# Fitting a minibinder to a surface of arginines and aromatic rings

Arginine carries a positive charge at the end of a long, flexible arm, while aromatic rings offer flat, greasy faces. A site that mixes the two asks a binder to cover nonpolar surface without stranding charges away from water. Here that site belongs to a bacterial methylated-DNA-[protein]-cysteine S-methyltransferase DNA binding domain-containing protein.

Target sequence: MSRFAYVNGLYDRIYSTVHHVPAGQVATYAQIARIVGRCTARAVGYAMAALPCDTDVPWHRVINSQGKISPRRCGEGSARQRQLLEGEDIRFDQQGRVDLSVVGWAGPE

Starting 80-residue minibinder: NDPDLTDEEFDAKLVEAQEIFARAERIADRLERAGQHALLERFTRRFFAFVVENPEKMDTPAGTEAIYALLREGEAEAEQ

Computed backbone of the complex, before any changes:
Amino acid sequence: MSRFAYVNGLYDRIYSTVHHVPAGQVATYAQIARIVGRCTARAVGYAMAALPCDTDVPWHRVINSQGKISPRRCGEGSARQRQLLEGEDIRFDQQGRVDLSVVGWAGPE
Amino acid sequence: NDPDLTDEEFDAKLVEAQEIFARAERIADRLERAGQHALLERFTRRFFAFVVENPEKMDTPAGTEAIYALLREGEAEAEQ
Repeated sequence: MSRFAYVNGLYDRIYSTVHHVPAGQVATYAQIARIVGRCTARAVGYAMAALPCDTDVPWHRVINSQGKISPRRCGEGSARQRQLLEGEDIRFDQQGRVDLSVVGWAGPE
Repeated sequence: NDPDLTDEEFDAKLVEAQEIFARAERIADRLERAGQHALLERFTRRFFAFVVENPEKMDTPAGTEAIYALLREGEAEAEQ
């Protein structure tokens, strides 16, 4: 259980925005922050960290600006995130990066 | 915001945040199982005010120290 994930409006807006990232696409922390408004990339990162291990928020689709996945405490960490993204047909290069020009989310309509 | 953070520095802050939230969840779970509802409510409100309402506080040494102090207090309360 996570008592801290939905305790204010900012985190709710962040999670709501992340829910809109389609399978097979990714968003950066900065992109999510820009869409949410009055929000920083670090605040998005903290909101992702606040998620419980059994969350339905697609945290795996949020990555850093270099196209690299972020470490996670739950499960196998970065390996799990990579597995989820690969299951959505996202490809990683030899340095563990995705091509944001190809799989980057354009944002909400 | 600190746009000058390297990817490694940003990732390290994310790992630290995950540890902080994990400790807070354990404190809350223990207080709840012990029936300490007043302490649970107080801890949850204080943690929320420090970390969730003002996430930039975790970017400063003073804010980080305050969060760890709050976690230590909560852990001590949960062990009573």

All structures here are computed, and every effect on binding is a prediction, not a measurement. Each round alters the working design, the best so far, and only improvements carry forward. Residues belong to the binder unless marked as the target's.

## The second helix

Problem: Assume Val52 to Ser and Asp59 to Met are introduced. Is binding predicted to drop?

Solution: No, it is predicted to stay about level. Ser52 keeps the backbone hydrogen bond to target Asn8 but loses valine's packing. Met59 trades a salt bridge with target Arg42 for contact with target Tyr46. Neither is kept.

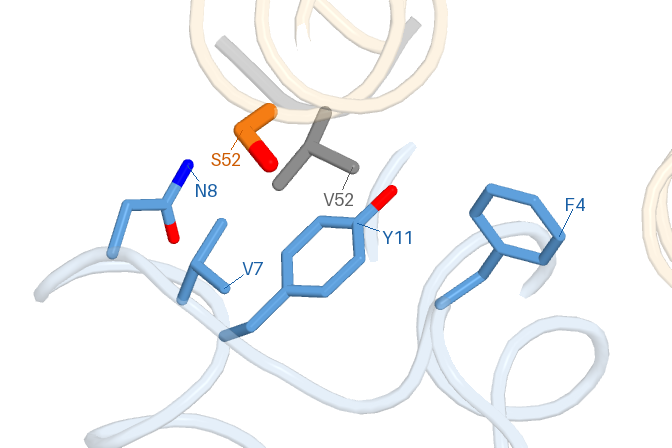
Val52 to Ser near target Asn8 and Tyr11, with the old side chain gray, the new one orange and target residues blue. Each close-up shows one of several predicted models, with close polar atoms joined by dashes; only those that persist from model to model count as bonds in the text.

Problem: Suppose Phe48 to Arg is present. Would this be a poorer binder?

Solution: No, a better one by prediction, and Arg48 stays. Phenylalanine only grazes target Val7 and Asn8, whereas arginine hydrogen-bonds to the target's Arg3 backbone and lies against its Phe4. A long hydrogen-bond donor seems to suit this loop.

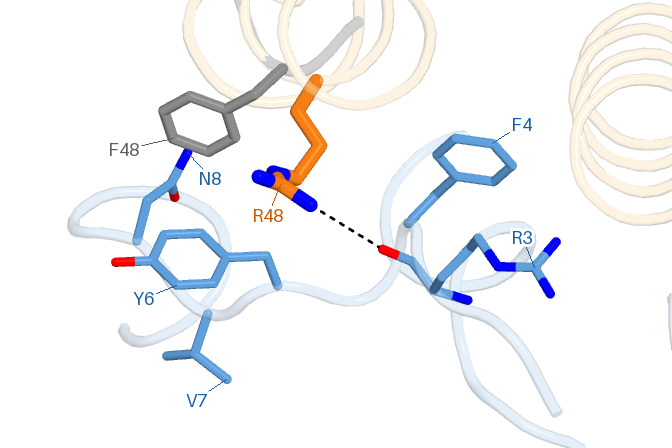
Phe48 to Arg beside target Arg3 and Phe4.

Problem: How would Leu40 to Ala with Val52 to Ala affect engagement?

Solution: Predicted engagement is about the same. Leu40 has little contact to lose, and Ala52 retains the bond to target Asn8, which uses the binder's backbone.

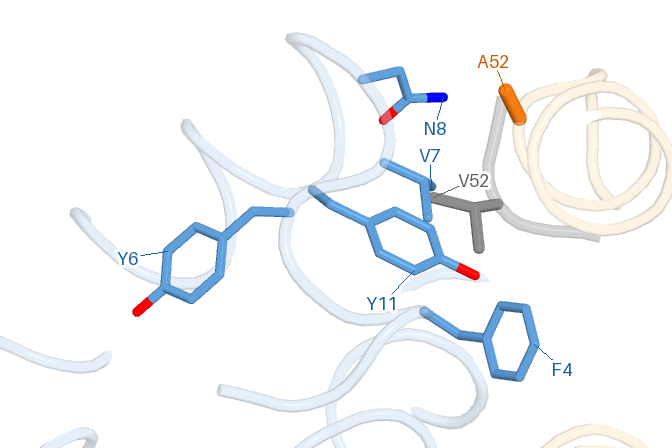
Val52 to Ala near target Val7 and Asn8.

## The binder's loops

Problem: What is the binding outcome of Asp4 to Glu?

Solution: No meaningful shift is predicted. Neither acid makes lasting contact with the target in this design.

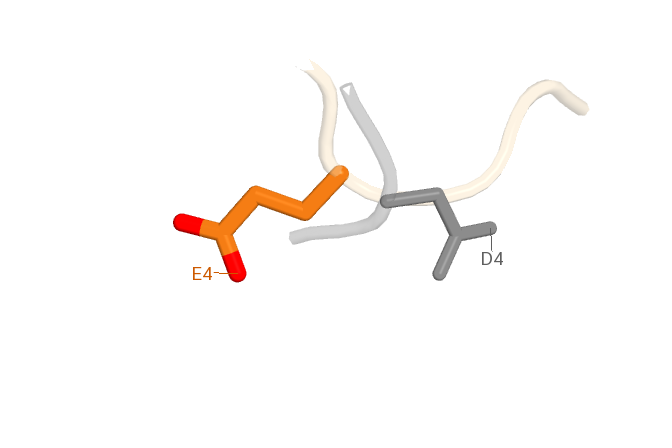
Asp4 to Glu, with no target residue close enough to draw.

Problem: Briefly, what does Gln36 to Asn do to binding?

Solution: Essentially nothing, in the model. Neither amide holds on to the target, so shortening it probably matters little.

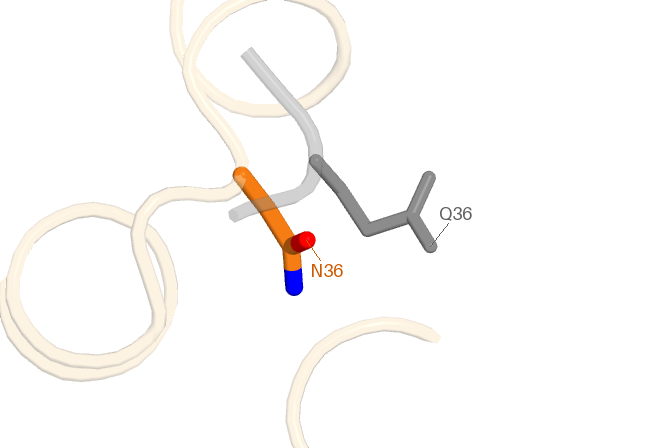
Gln36 to Asn, with no target residue nearby.

## The first helix and the far end of the second

Problem: If we change Phe10 to Asp and Val52 to Met, do we lose affinity?

Solution: Yes, predicted affinity falls sharply. Phe10 nestles against target Tyr29, Ala41 and Arg42, a patch that aspartate scarcely reaches. Met52 contacts target Tyr6 and Tyr11 and keeps the backbone bond. Losing the ring is the likelier cause, though the pairing leaves that unproven.

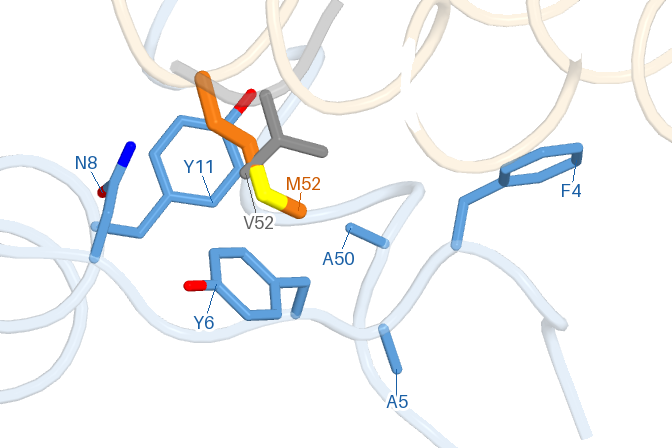
Val52 to Met near target Tyr6, Asn8 and Tyr11.

Problem: Assume Ala17 to Phe and Pro55 to Ile are introduced. Should binding drop?

Solution: Yes, it is predicted to drop. Phe17 meets target Tyr46, as alanine does. Ile55 exchanges target Leu10 for target Tyr11 and Tyr46, while Val51 and Val52 lose their hold on that Tyr11. Either change could be responsible.

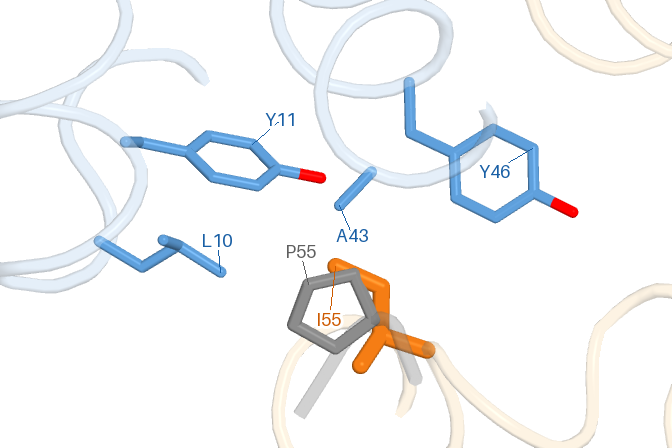
Pro55 to Ile among target Leu10, Tyr11, Ala43 and Tyr46.

Problem: Suppose Asp4 to Glu and Lys57 to Phe are present. Would the binder be poorer?

Solution: No, it is predicted to be better, and both carry forward. Two idle loop positions engage: Glu4 forms a salt bridge with target Arg42, and Phe57 rests on target Tyr46. Asn1 also gains hydrogen bonds to target Ser65. Since Glu4 alone makes no difference, Phe57 appears necessary, perhaps in cooperation with it.

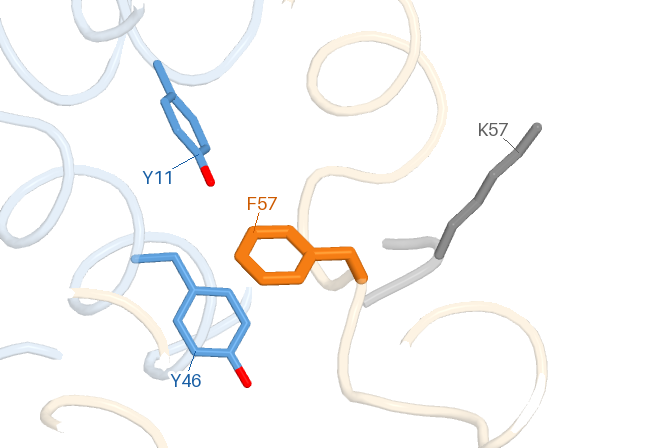
Lys57 to Phe near target Tyr11 and Tyr46, with the old binder overlaid on the new pose.

Problem: How would Ala17 to Ser affect engagement?

Solution: It greatly weakens modelled engagement. Both side chains touch target Tyr46, but burying a hydroxyl there may be costly. Asn1 and Glu4 also lose their bonds to the target.

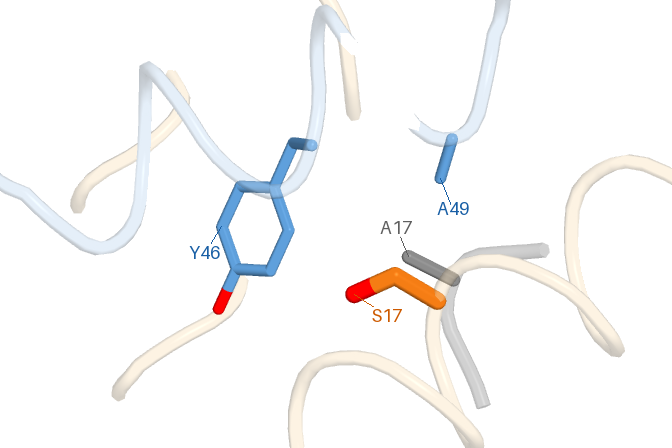
Ala17 to Ser beside target Tyr46 and Ala49.

Problem: What is the binding outcome of Lys13 to Trp?

Solution: A large predicted reduction. Lysine lies on target Tyr46, and tryptophan spreads onto target Arg42 and Gly45 too. However, Leu14 loses that glycine and Asn1 releases target Ser65, suggesting that the bulky ring displaces useful contacts.

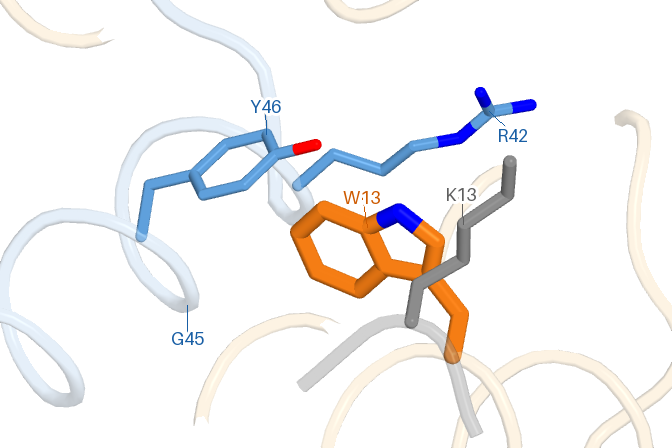
Lys13 to Trp against target Arg42, Gly45 and Tyr46.

## Around the target's arginines

Problem: In brief, what does Asp2 to Glu do to binding?

Solution: It impairs predicted binding. Asp2 forms a salt bridge with target Arg42, while the longer glutamate touches target Thr40 instead. Glu4 loses its bridge too, so geometry seems to matter alongside charge.

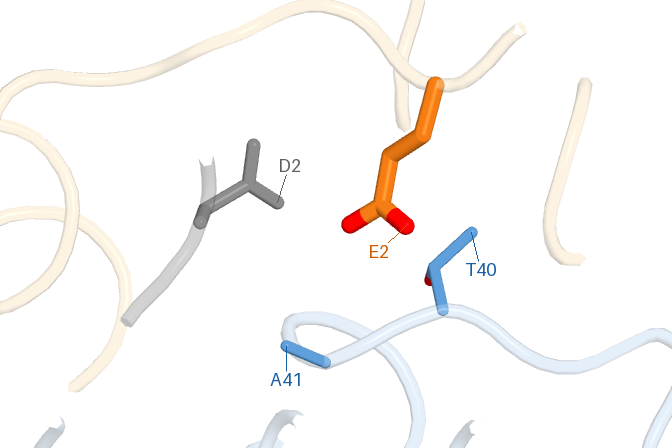
Asp2 to Glu near target Thr40 and Ala41, with the old binder overlaid on the new pose.

Problem: If we change Thr44 to Leu, do we lose affinity?

Solution: No, predicted affinity rises, and Leu44 joins the working design. From the second helix, threonine touches target Phe4, while leucine also reaches target Arg3. Its larger nonpolar surface and preference for helices may both help.

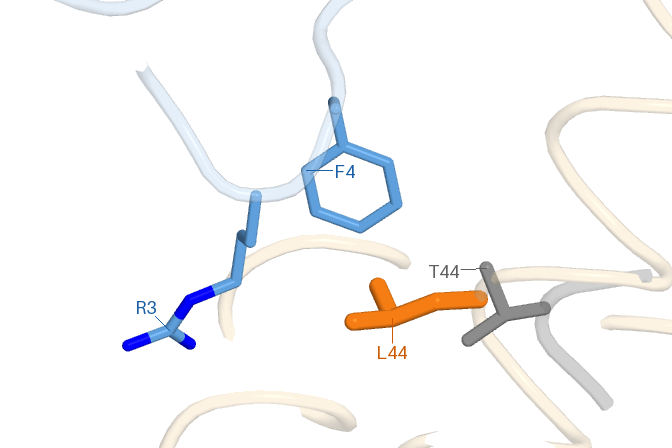
Thr44 to Leu beside target Arg3 and Phe4.

Problem: Assume Asp2 to Glu is introduced with Leu44 in place. Is binding expected to drop?

Solution: Yes, a steep drop is predicted. Asp2 now grips both the backbone and the charged tip of target Arg42, and glutamate holds neither. Having more to lose may explain the larger penalty.

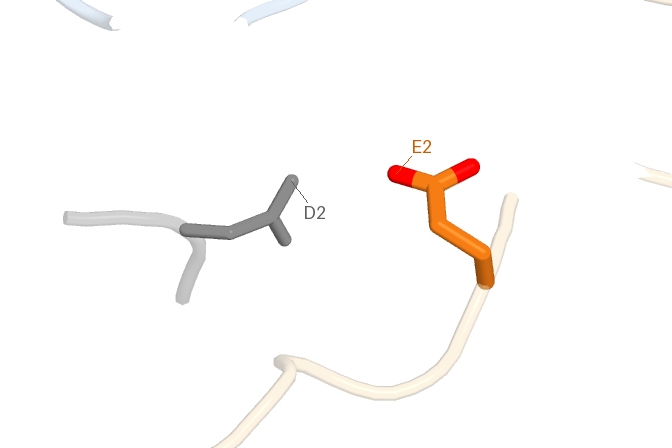
Asp2 to Glu, with the old binder overlaid on the new pose and no target residue nearby.

Problem: Suppose Glu19 to Lys is present. Would this be a poorer binder?

Solution: No, it is predicted to be about as good. Either residue leans from the first helix onto target Arg73 without a salt bridge, which may be why reversing the charge is tolerated.

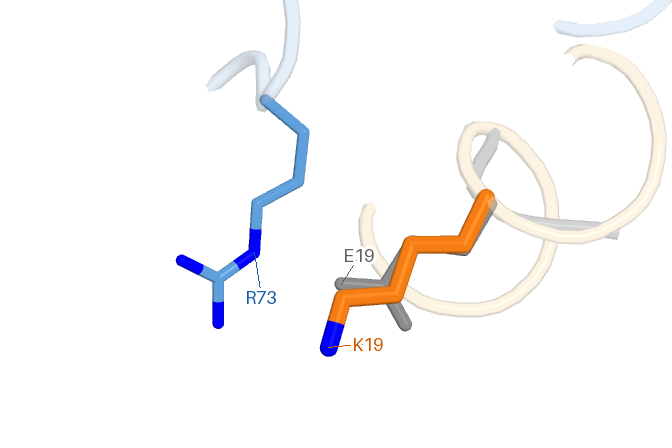
Glu19 to Lys beside target Arg73.

## Contacts involving the backbone

Problem: How would Asn1 to Ser affect engagement?

Solution: It weakens predicted engagement. The shorter serine loses asparagine's hydrogen bonds with target Ser65, and Asp2 and Glu4 each lose a bond to target Arg42. The N-terminal residues appear to work as a unit.

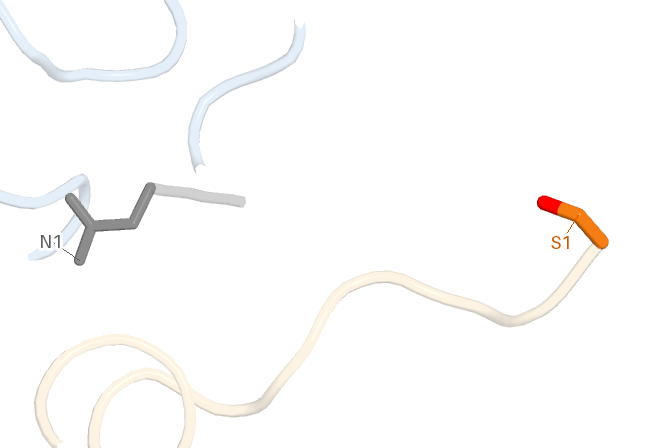
Asn1 to Ser, with the old binder overlaid on the new pose and no target residue nearby.

Problem: What is the binding outcome of Pro55 to Ile alone?

Solution: A predicted reduction. Isoleucine still touches target Leu10 but gives up proline's packing and backbone hydrogen bond with target Tyr11. Proline's rigid ring may hold this loop in shape.

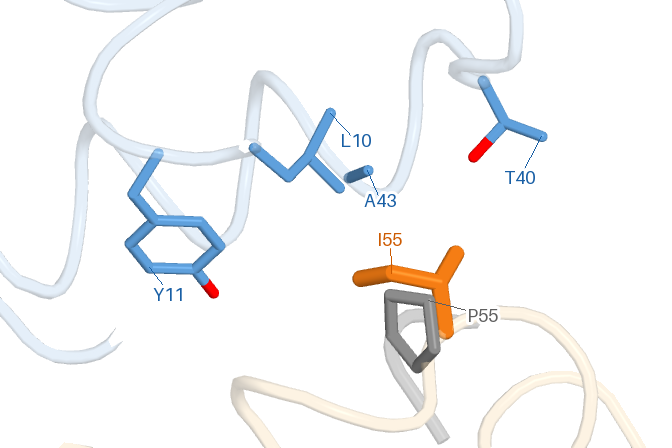
Pro55 to Ile near target Leu10, Tyr11 and Ala43, with the old binder overlaid on the new pose.

Problem: Briefly, what does Arg48 to Val do to binding?

Solution: It severely impairs predicted binding. Valine touches target Phe4 and Val7 but loses the target's Ala5, Tyr6 and Arg3 backbone. Like the original phenylalanine, its side chain cannot donate a hydrogen bond, a likely shortcoming of both.

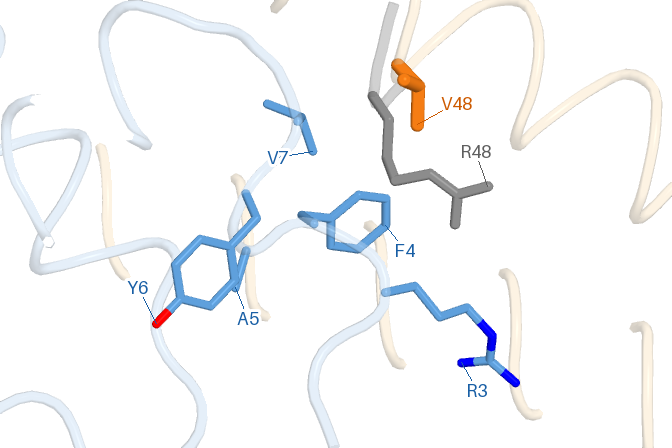
Arg48 to Val along target Arg3 through Val7.

## What this target wants

The best design overall combines Asp4 to Glu, Thr44 to Leu, Phe48 to Arg and Lys57 to Phe. It is predicted to bind far better than the start, with a confidently modelled interface.

Final sequence: NDPELTDEEFDAKLVEAQEIFARAERIADRLERAGQHALLERFLRRFRAFVVENPEFMDTPAGTEAIYALLREGEAEAEQ

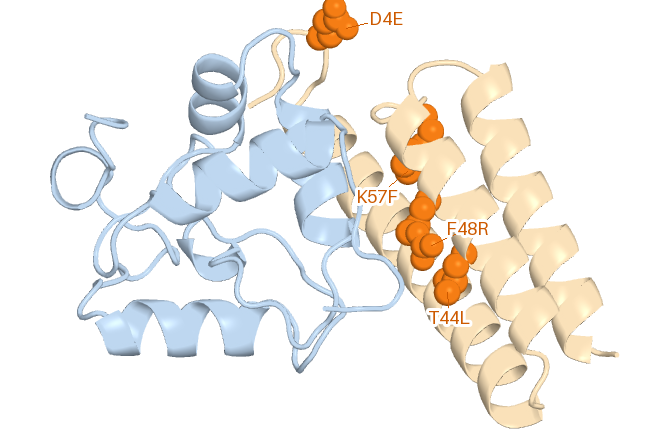
The final complex, with the target pale blue, the binder pale orange and changed side chains as orange spheres.

The predictions favor a long hydrogen-bond donor at position 48 and leucine at 44, both facing target Arg3 and Phe4. At the binder's N-terminus, they favor Asn1 against target Ser65 and the short acid Asp2 against target Arg42. Glu4 and Phe57 help as a pair, although Phe57 has no steady contact in the final model, leaving its role uncertain. Small, nonpolar Ala17 and slender Lys13 suit target Tyr46, Pro55 suits target Leu10 and Tyr11, and position 10 probably needs its ring.

The models disfavor a hydroxyl at 17, tryptophan at 13, a longer acid at 2, serine at 1, isoleucine at 55 and a purely hydrophobic side chain at 48. On this surface, predicted binding seems to depend on each side chain's reach as much as on its chemical class.